How does a small protein hold on to a surface crowded with carboxylates? Charged groups are costly to pull out of water, and this site mixes them with arginines, a tyrosine and nonpolar side chains. The target is a Nudix hydrolase domain-containing protein from Streptomycetaceae, and the binder is a helical miniprotein of 81 residues.

Target sequence: MTTSNTTQDFATYIAGLPRVLAGAAALFRDAEGRVLLVEPNYREGWALPGGTVESDDGESPRQGARRETAEEIGLDIELGRLLAVDWVTGPGRPPLVAYLYDGGVLGEDDLAAIRLQEEELLSWRLASHEELAELLRGSLGRRVVAALEVLAEGSGTVELENGYRVG

Starting binder: MSEAEQRRFLASLGLPEADIEALLTSDDPLLKRLFRKIMAEAAPSAGRLSAEERAALRRRFRKLLRIYGPGGPNLEAFIHQ

Predicted starting complex, target first:
């Protein structure tokens, strides 16, 4: 009992609470309904424009999805409604709460203006709905399919766990 | 820019000391190249950056660490799942 320090430090208390990661992405389509995908340089496979919500900076998931779009593909686009929220788990990591927003339809001028962030991305493409199952894996793939169903049906935001509908 | 100047600049962005050390001491060749590129882009304006410009640079350096730093690309790949 030689430490005369207090163990009531608020910062220490907060640091001990359970944590989750927050991610946010946007679902962009072209006029034909094909989905905009990006190719990250740090793993195999395709993803949506998006990334970590910088909550330490006071950023919300909606703000994060818009910011990541501007950083990753060079387009600053106001996002539509929230399509899906997905509780994603994995071994050895905190859970991820993944927010997926409607990015809307990109016109030809938007597509021509895409400029990729070279730190993170190799390429981009438009994918038909039939191609999505091959290009997107796991929770992400199921989340995108569910989000497209929400758009097609005009239904409310879907709640997912690991890409599976719950409720 | 000297290492001391780099440390002061990175601290002015609000990066924690652990992150600053990870950026400055990395053996990853791609992190080193990208770090130098971003620093070179920022250097001409370093004394004149707005709060928003500093926040944007902080995010770029934190993203480099999430991709190439301790913990590696698995964390950033997980975020994109």
């Amino acid at each position: 009992m030689t430490t005369s320090n207090t163990t009531q430090d608020f910062a220490t208390y907060i640091a001990g609470l359970p944590r989750v990661l927050a991610g946010a992405a946007a679902l962009f389509r072209d006029a034909e309904g094909r989905v905009l995908l990006v190719e990250p340089n740090y793993r195999e496979g395709w993803a949506l424009p998006g990334g970590t919500v910088e909550s330490d900076d006071g950023e919300s998931p909606r703000q994060g999805a818009r910011r990541e779009t501007a950083e990753e593909i060079g387009l600053d686009i106001e996002l539509g409604r929230l399509l899906a929220v997905d509780w994603v788990t994995g071994p050895g990591r905190p859970p991820l709460v993944a927010y997926l927003y409607d990015g809307g339809v990109l016109g030809e001028d938007d597509l021509a203006a895409i400029r990729l962030q070279e730190e993170e991305l190799l390429s981009w493409r438009l994918a038909s709905h039939e191609e999505l199952a091959e290009l997107l894996r796991g929770s992400l793939g199921r989340r995108v399919v569910a989000a497209l169903e929400v758009l097609a049906e005009g239904s409310g935001t879907v709640e997912l766990e690991n890409g599976y509908r719950v409720g | 820019m000297s290492e001391a100047e780099q440390r002061r600049f990175l601290a002015s962005l609000g990066l924690p000391e652990a992150d600053i050390e990870a950026l400055l001491t990395s053996d990853d060749p791609l992190l080193k190249r990208l770090f130098r590129k971003i620093m070179a882009e920022a250097a001409p304006s370093a004394g004149r950056l707005s709060a928003e410009e500093r926040a944007a640079l902080r995010r770029r350096f934190r993203k480099l660490l999430r991709i190439y730093g301790p913990g590696g690309p698995n964390l950033e790949a997980f975020i994109h799942q």

All structures and binding effects described here are computed predictions, not experimental measurements.

Within the binder, the paired substitutions R59->E and I67->F are predicted to decrease affinity for the target. Both lie in helix 4, where R59 forms a salt bridge with target E71 and I67 rests against target Y42 and E120. The variant cannot be placed reliably, and either the charge reversal or the bulky ring could be responsible. The starting design stays.

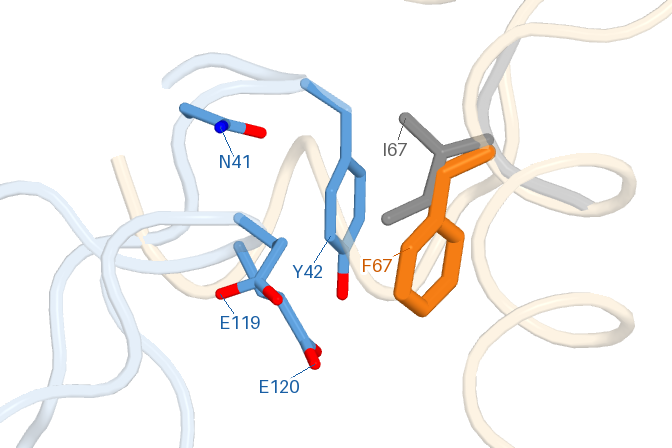
I67->F, laid onto the earlier pose, with the old side chain gray, the new one orange and target N41, Y42, E119 and E120 blue. The close-ups each come from a single predicted structure, whose polar contacts are dashed; the discussion ignores those that don't recur across predictions.

R60->Y, also in helix 4, brings essentially no predicted change from the best design so far. The arginine's salt bridge to target E119 gives way to a tyrosine that only grazes that loop. Binder K37 switches from target E118 to E119, which may compensate. The substitution is not kept.

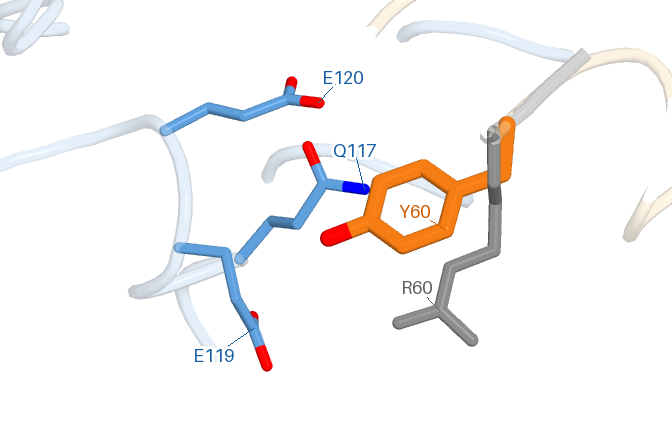
R60->Y beside target Q117, E119 and E120.

In the design with P16->T and K37->R, the modelled interaction is preserved. Binder position 16, in a loop, has no lasting contact either way. In helix 3, the lysine's salt bridge to target E118 becomes a glancing contact with E119, suggesting that this bridge matters little. Neither substitution is kept.

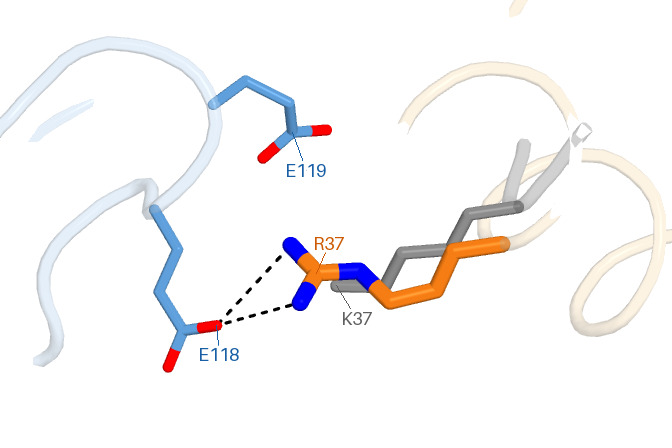
K37->R near target E118 and E119.

Together, L75->I and Q81->E increase the predicted affinity. Position 75, in helix 5, trades a faint contact with target L21 for one with R93, while the binder's last residue keeps its backbone hydrogen bond to target R143. An acid may suit that arginine-bearing neighborhood, but the contacts do not clearly explain the gain. Both substitutions are carried forward.

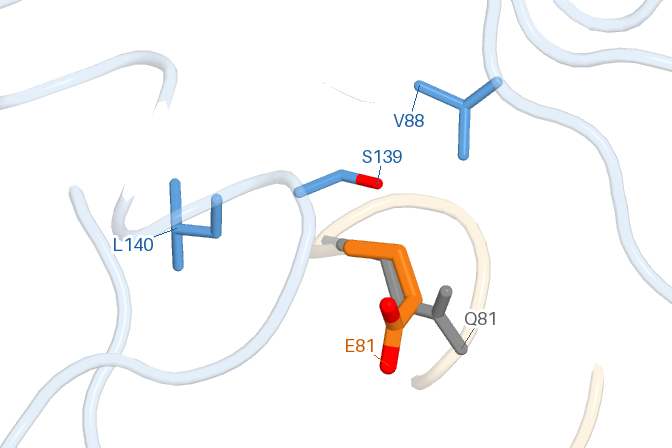
Q81->E with target V88, S139 and L140.

I67->F on its own is a predicted regression from the best design so far. Isoleucine sits against target Y42, whereas the phenylalanine design has no dependable placement. This single substitution is enough to do harm, perhaps because a rigid ring fits poorly where a compact branched chain sat. I67 stays.

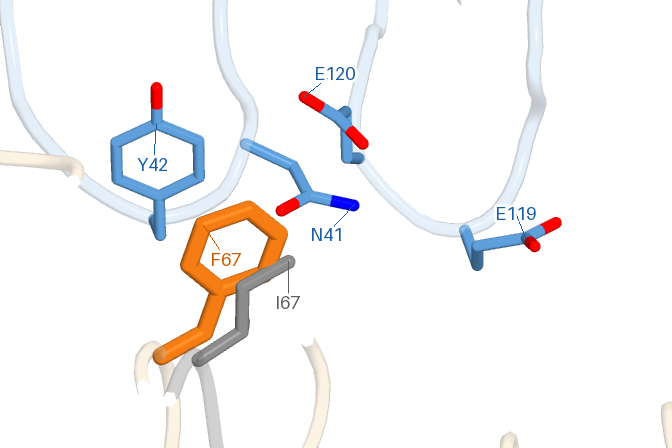
I67->F among target N41, Y42, E119 and E120.

With N74->W and A77->F, the computed interaction is about as strong as before. Loop position 74 loses its faint contact with target R93, and position 77 in helix 5 leans on target R43 as either alanine or phenylalanine. The larger side chains find no new partners, and neither is adopted.

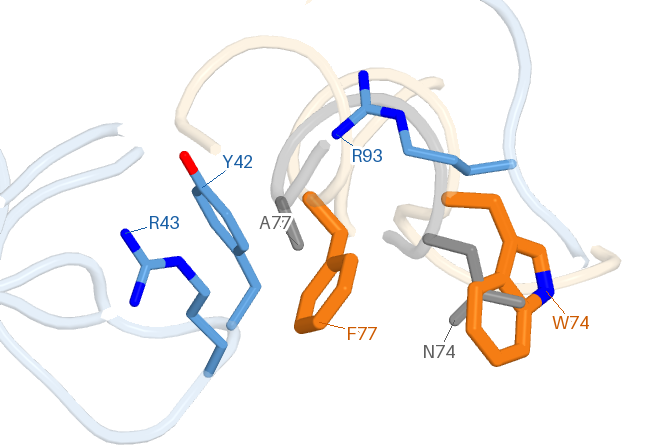
A77->F and N74->W with target Y42, R43 and R93.

K63->G, in helix 4, sharply decreases the predicted affinity. The lysine forms salt bridges with target E68, E71, E72 and E120, and without it no reliable bound arrangement emerges. Glycine removes the positive charge facing this acidic cluster and may also loosen the helix, so both effects could contribute. K63 is retained.

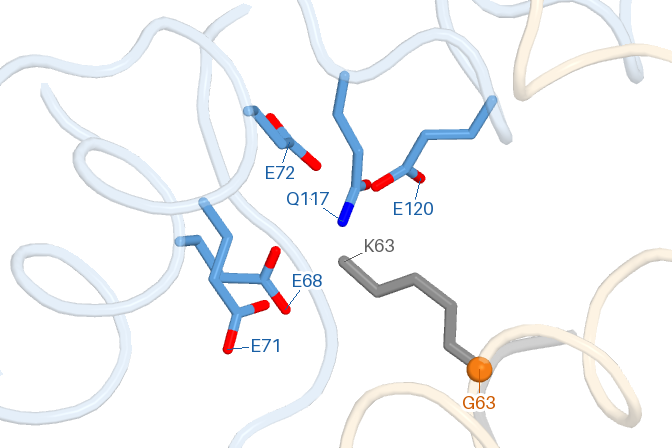
K63->G, laid onto the earlier pose, with target E68, E71, E72, Q117 and E120.

F78->Y with E81->D is predicted to be level with the best design so far. In helix 5, the phenylalanine lies across target L21, T89, G90, R93 and L96, while tyrosine settles against R93 and P94, with a backbone hydrogen bond to R93. The terminal aspartate adds a salt bridge to target R93 and a backbone hydrogen bond to L140. New polar contacts may simply offset lost packing, and the pair is set aside.

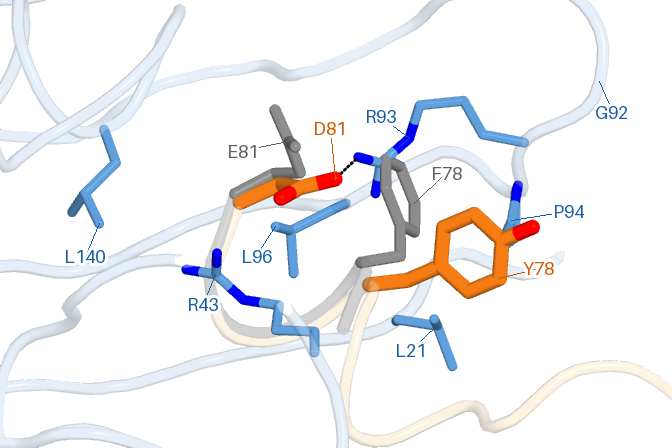
F78->Y and E81->D with target residues including L21, R93, P94, L96 and L140.

In the design with R59->I and R60->Y, the modelled interaction is weakened. Isoleucine keeps the arginine's contacts with target E54 and R67 and adds D57, but the tyrosine again gives up the salt bridge to target E119. Since R60->Y alone was tolerated in an earlier design, suspicion falls on position 59, or on removing two positive charges at once from a helix facing acids. Both arginines stay.

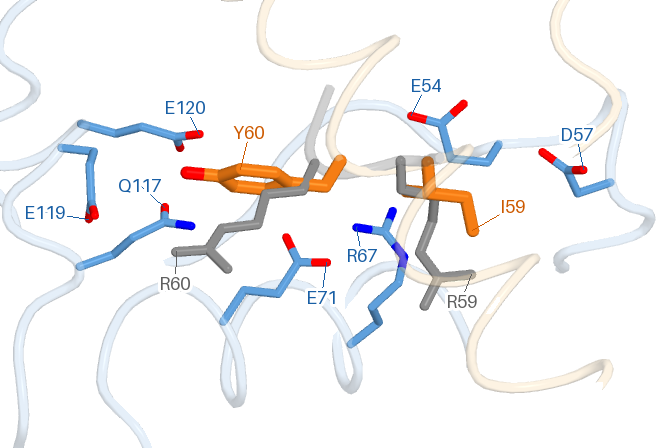
R59->I and R60->Y with target residues including E54, D57, R67, E71 and E119.

The substitutions I67->Y and Y68->N lower the expected affinity. The new tyrosine still touches target Y42 and gains a hydrogen bond to N41, but loop position 68 loses its hydrogen bonds to target N41 and the E119 backbone. The binder shifts, and its K63 loses the bridge to target E72. A ring at 67 may again fit poorly, though its effect cannot be separated from the loss of Y68. Neither is kept.

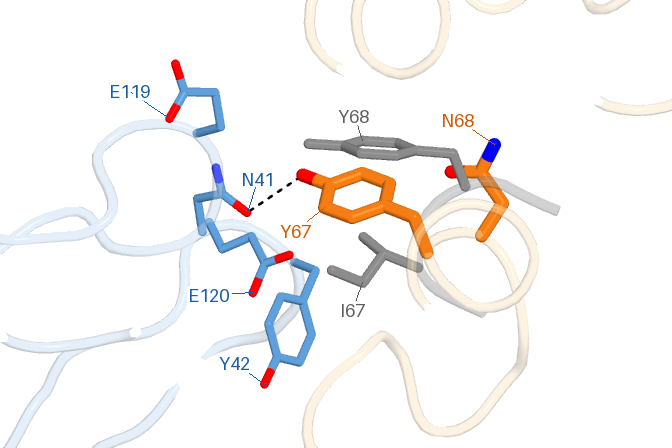
I67->Y and Y68->N beside target N41, Y42, E119 and E120.

L34->F, in helix 3, is a predicted improvement on the best design so far. Leucine touches only target E119, while phenylalanine reaches both E118 and E119. In this pose, the broader ring plausibly covers more of the glutamates' nonpolar stems. The substitution is carried forward.

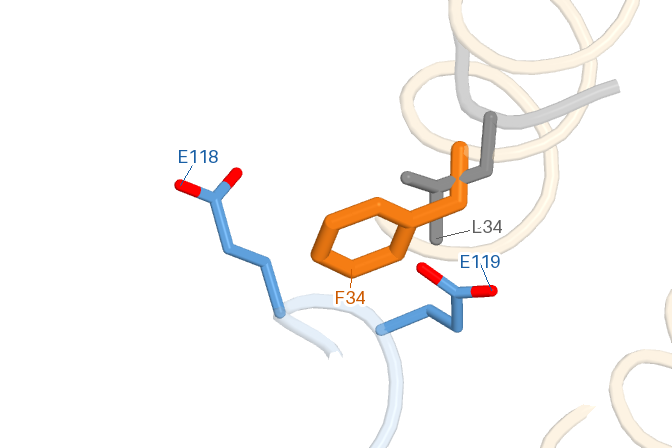
L34->F next to target E118 and E119.

In the L57->Y design, the computed interaction holds steady. Neither side chain at this helix 4 position makes a lasting contact with the target, which probably explains the indifference. Elsewhere, binder R62 loses its bridge to target E54 at no evident cost. L57 stays.

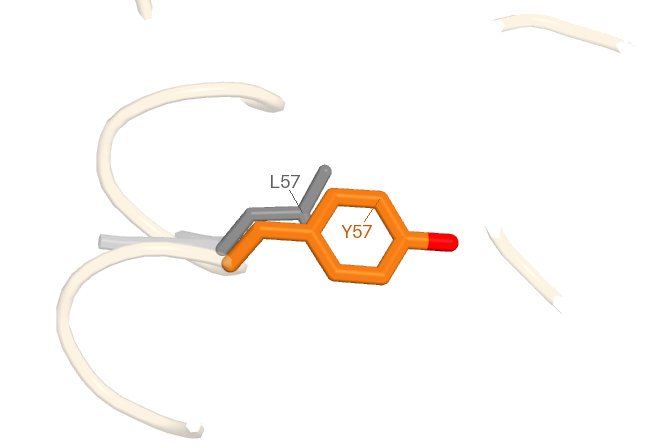
L57->Y, with no target residue close enough to be drawn.

Within helix 5, E76->Q and A77->M leave the predicted affinity about the same. Glutamine removes a negative charge near target E120 but gives up a hydrogen bond to T52, changes that may cancel. Methionine keeps the alanine's contact with target Y42 and loses that with R43. Neither is adopted.

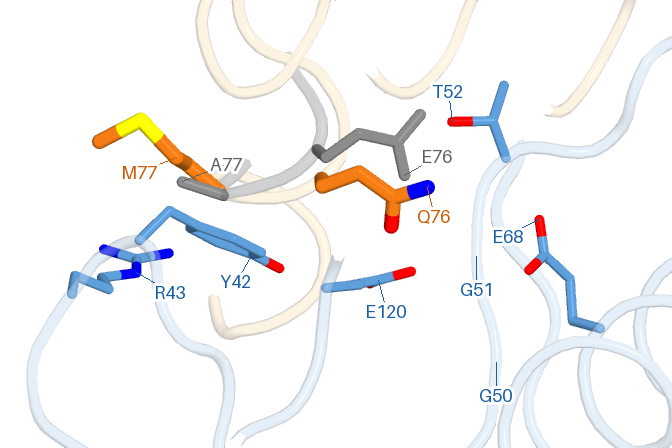
E76->Q and A77->M with target residues including Y42, R43, T52 and E120.

F34->E with P73->A is a large predicted improvement on the best design so far. The glutamate abandons the ring's contacts with target E118 and E119, and loop position 73 has no persistent contact before or after, so direct contacts do not explain the gain. Elsewhere, binder R66 gains a hydrogen bond to target T52, and binder K63 comes to rest on target Y42 while losing its bridges to E68 and E72. Repulsion from the acidic loop, or a backbone freed of proline, might let the binder settle differently, but neither substitution can be credited alone. Both are carried forward.

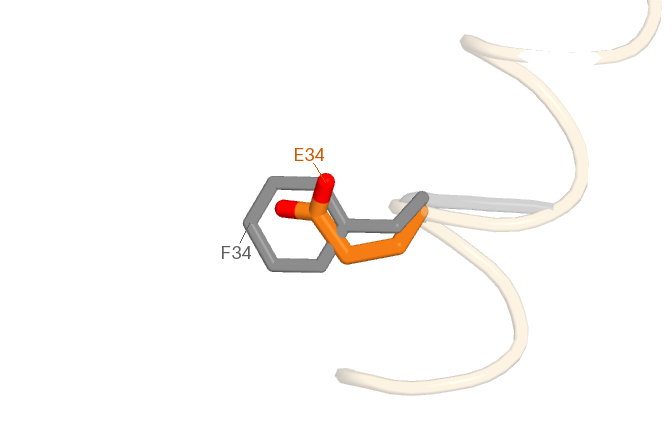
F34->E, with the old binder laid onto the new pose and no target residue close enough to be drawn.

In the design with R66->K and N74->V, the modelled interaction is greatly weakened. Lysine in helix 4 preserves the salt bridge to target E54 but loses the arginine's hydrogen bond and packing with T52. Valine has no polar side chain to replace the asparagine's hydrogen bond to the backbone of target Y42. Either loss could matter, and both substitutions are discarded.

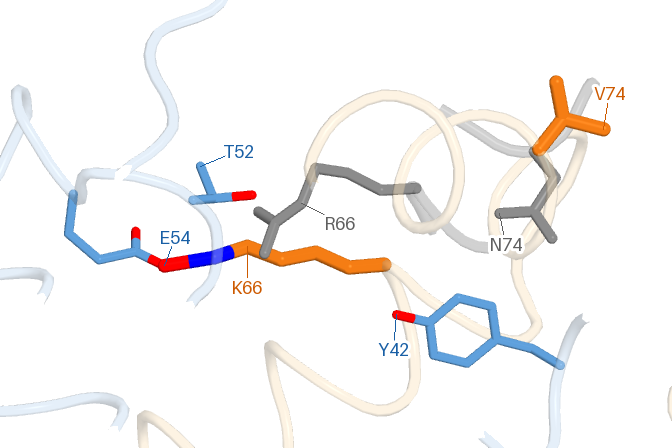
R66->K and N74->V with target Y42, T52 and E54.

The best design overall differs from the start by L34->E, P73->A, L75->I and Q81->E, and is predicted to bind far better.

Final binder: MSEAEQRRFLASLGLPEADIEALLTSDDPLLKREFRKIMAEAAPSAGRLSAEERAALRRRFRKLLRIYGPGGANIEAFIHE

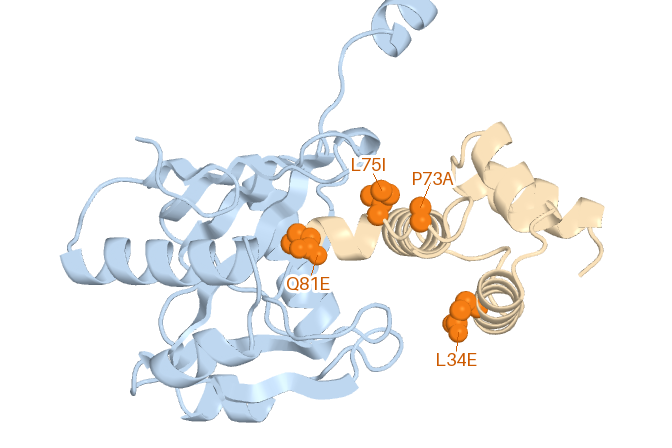
The final complex, with the target pale blue, the binder pale orange and the side chains that differ from the start as orange spheres.

The predictions favor a binder whose helix 4 presents positive charges to the target's acids: R58 to D57, R59 to E71, R62 to D56, K63 to E120 and R66 to E54. They also favor side chains able to make specific hydrogen bonds, with arginine at 66 reaching target T52 and asparagine at 74 reaching the Y42 backbone, although these two were only removed together in the final pose. Position 67 does best with compact isoleucine against target Y42.

Helix 5 supplies much of the predicted packing. Nonpolar I75 and F78 lie against target L21 and R93, I79 meets target G23, G51 and T52, and H80 hydrogen-bonds to target Y42. Just beyond, the backbone of binder E81 engages target R143. Positions 34 and 73 need no direct contact, and extra bulk at 57 or 77 brings no evident benefit. The predictions argue against glycine at 63, aromatic rings at 67, stripping positive charge from 59 and 60 together, and giving up the hydrogen bonds at 66 and 74.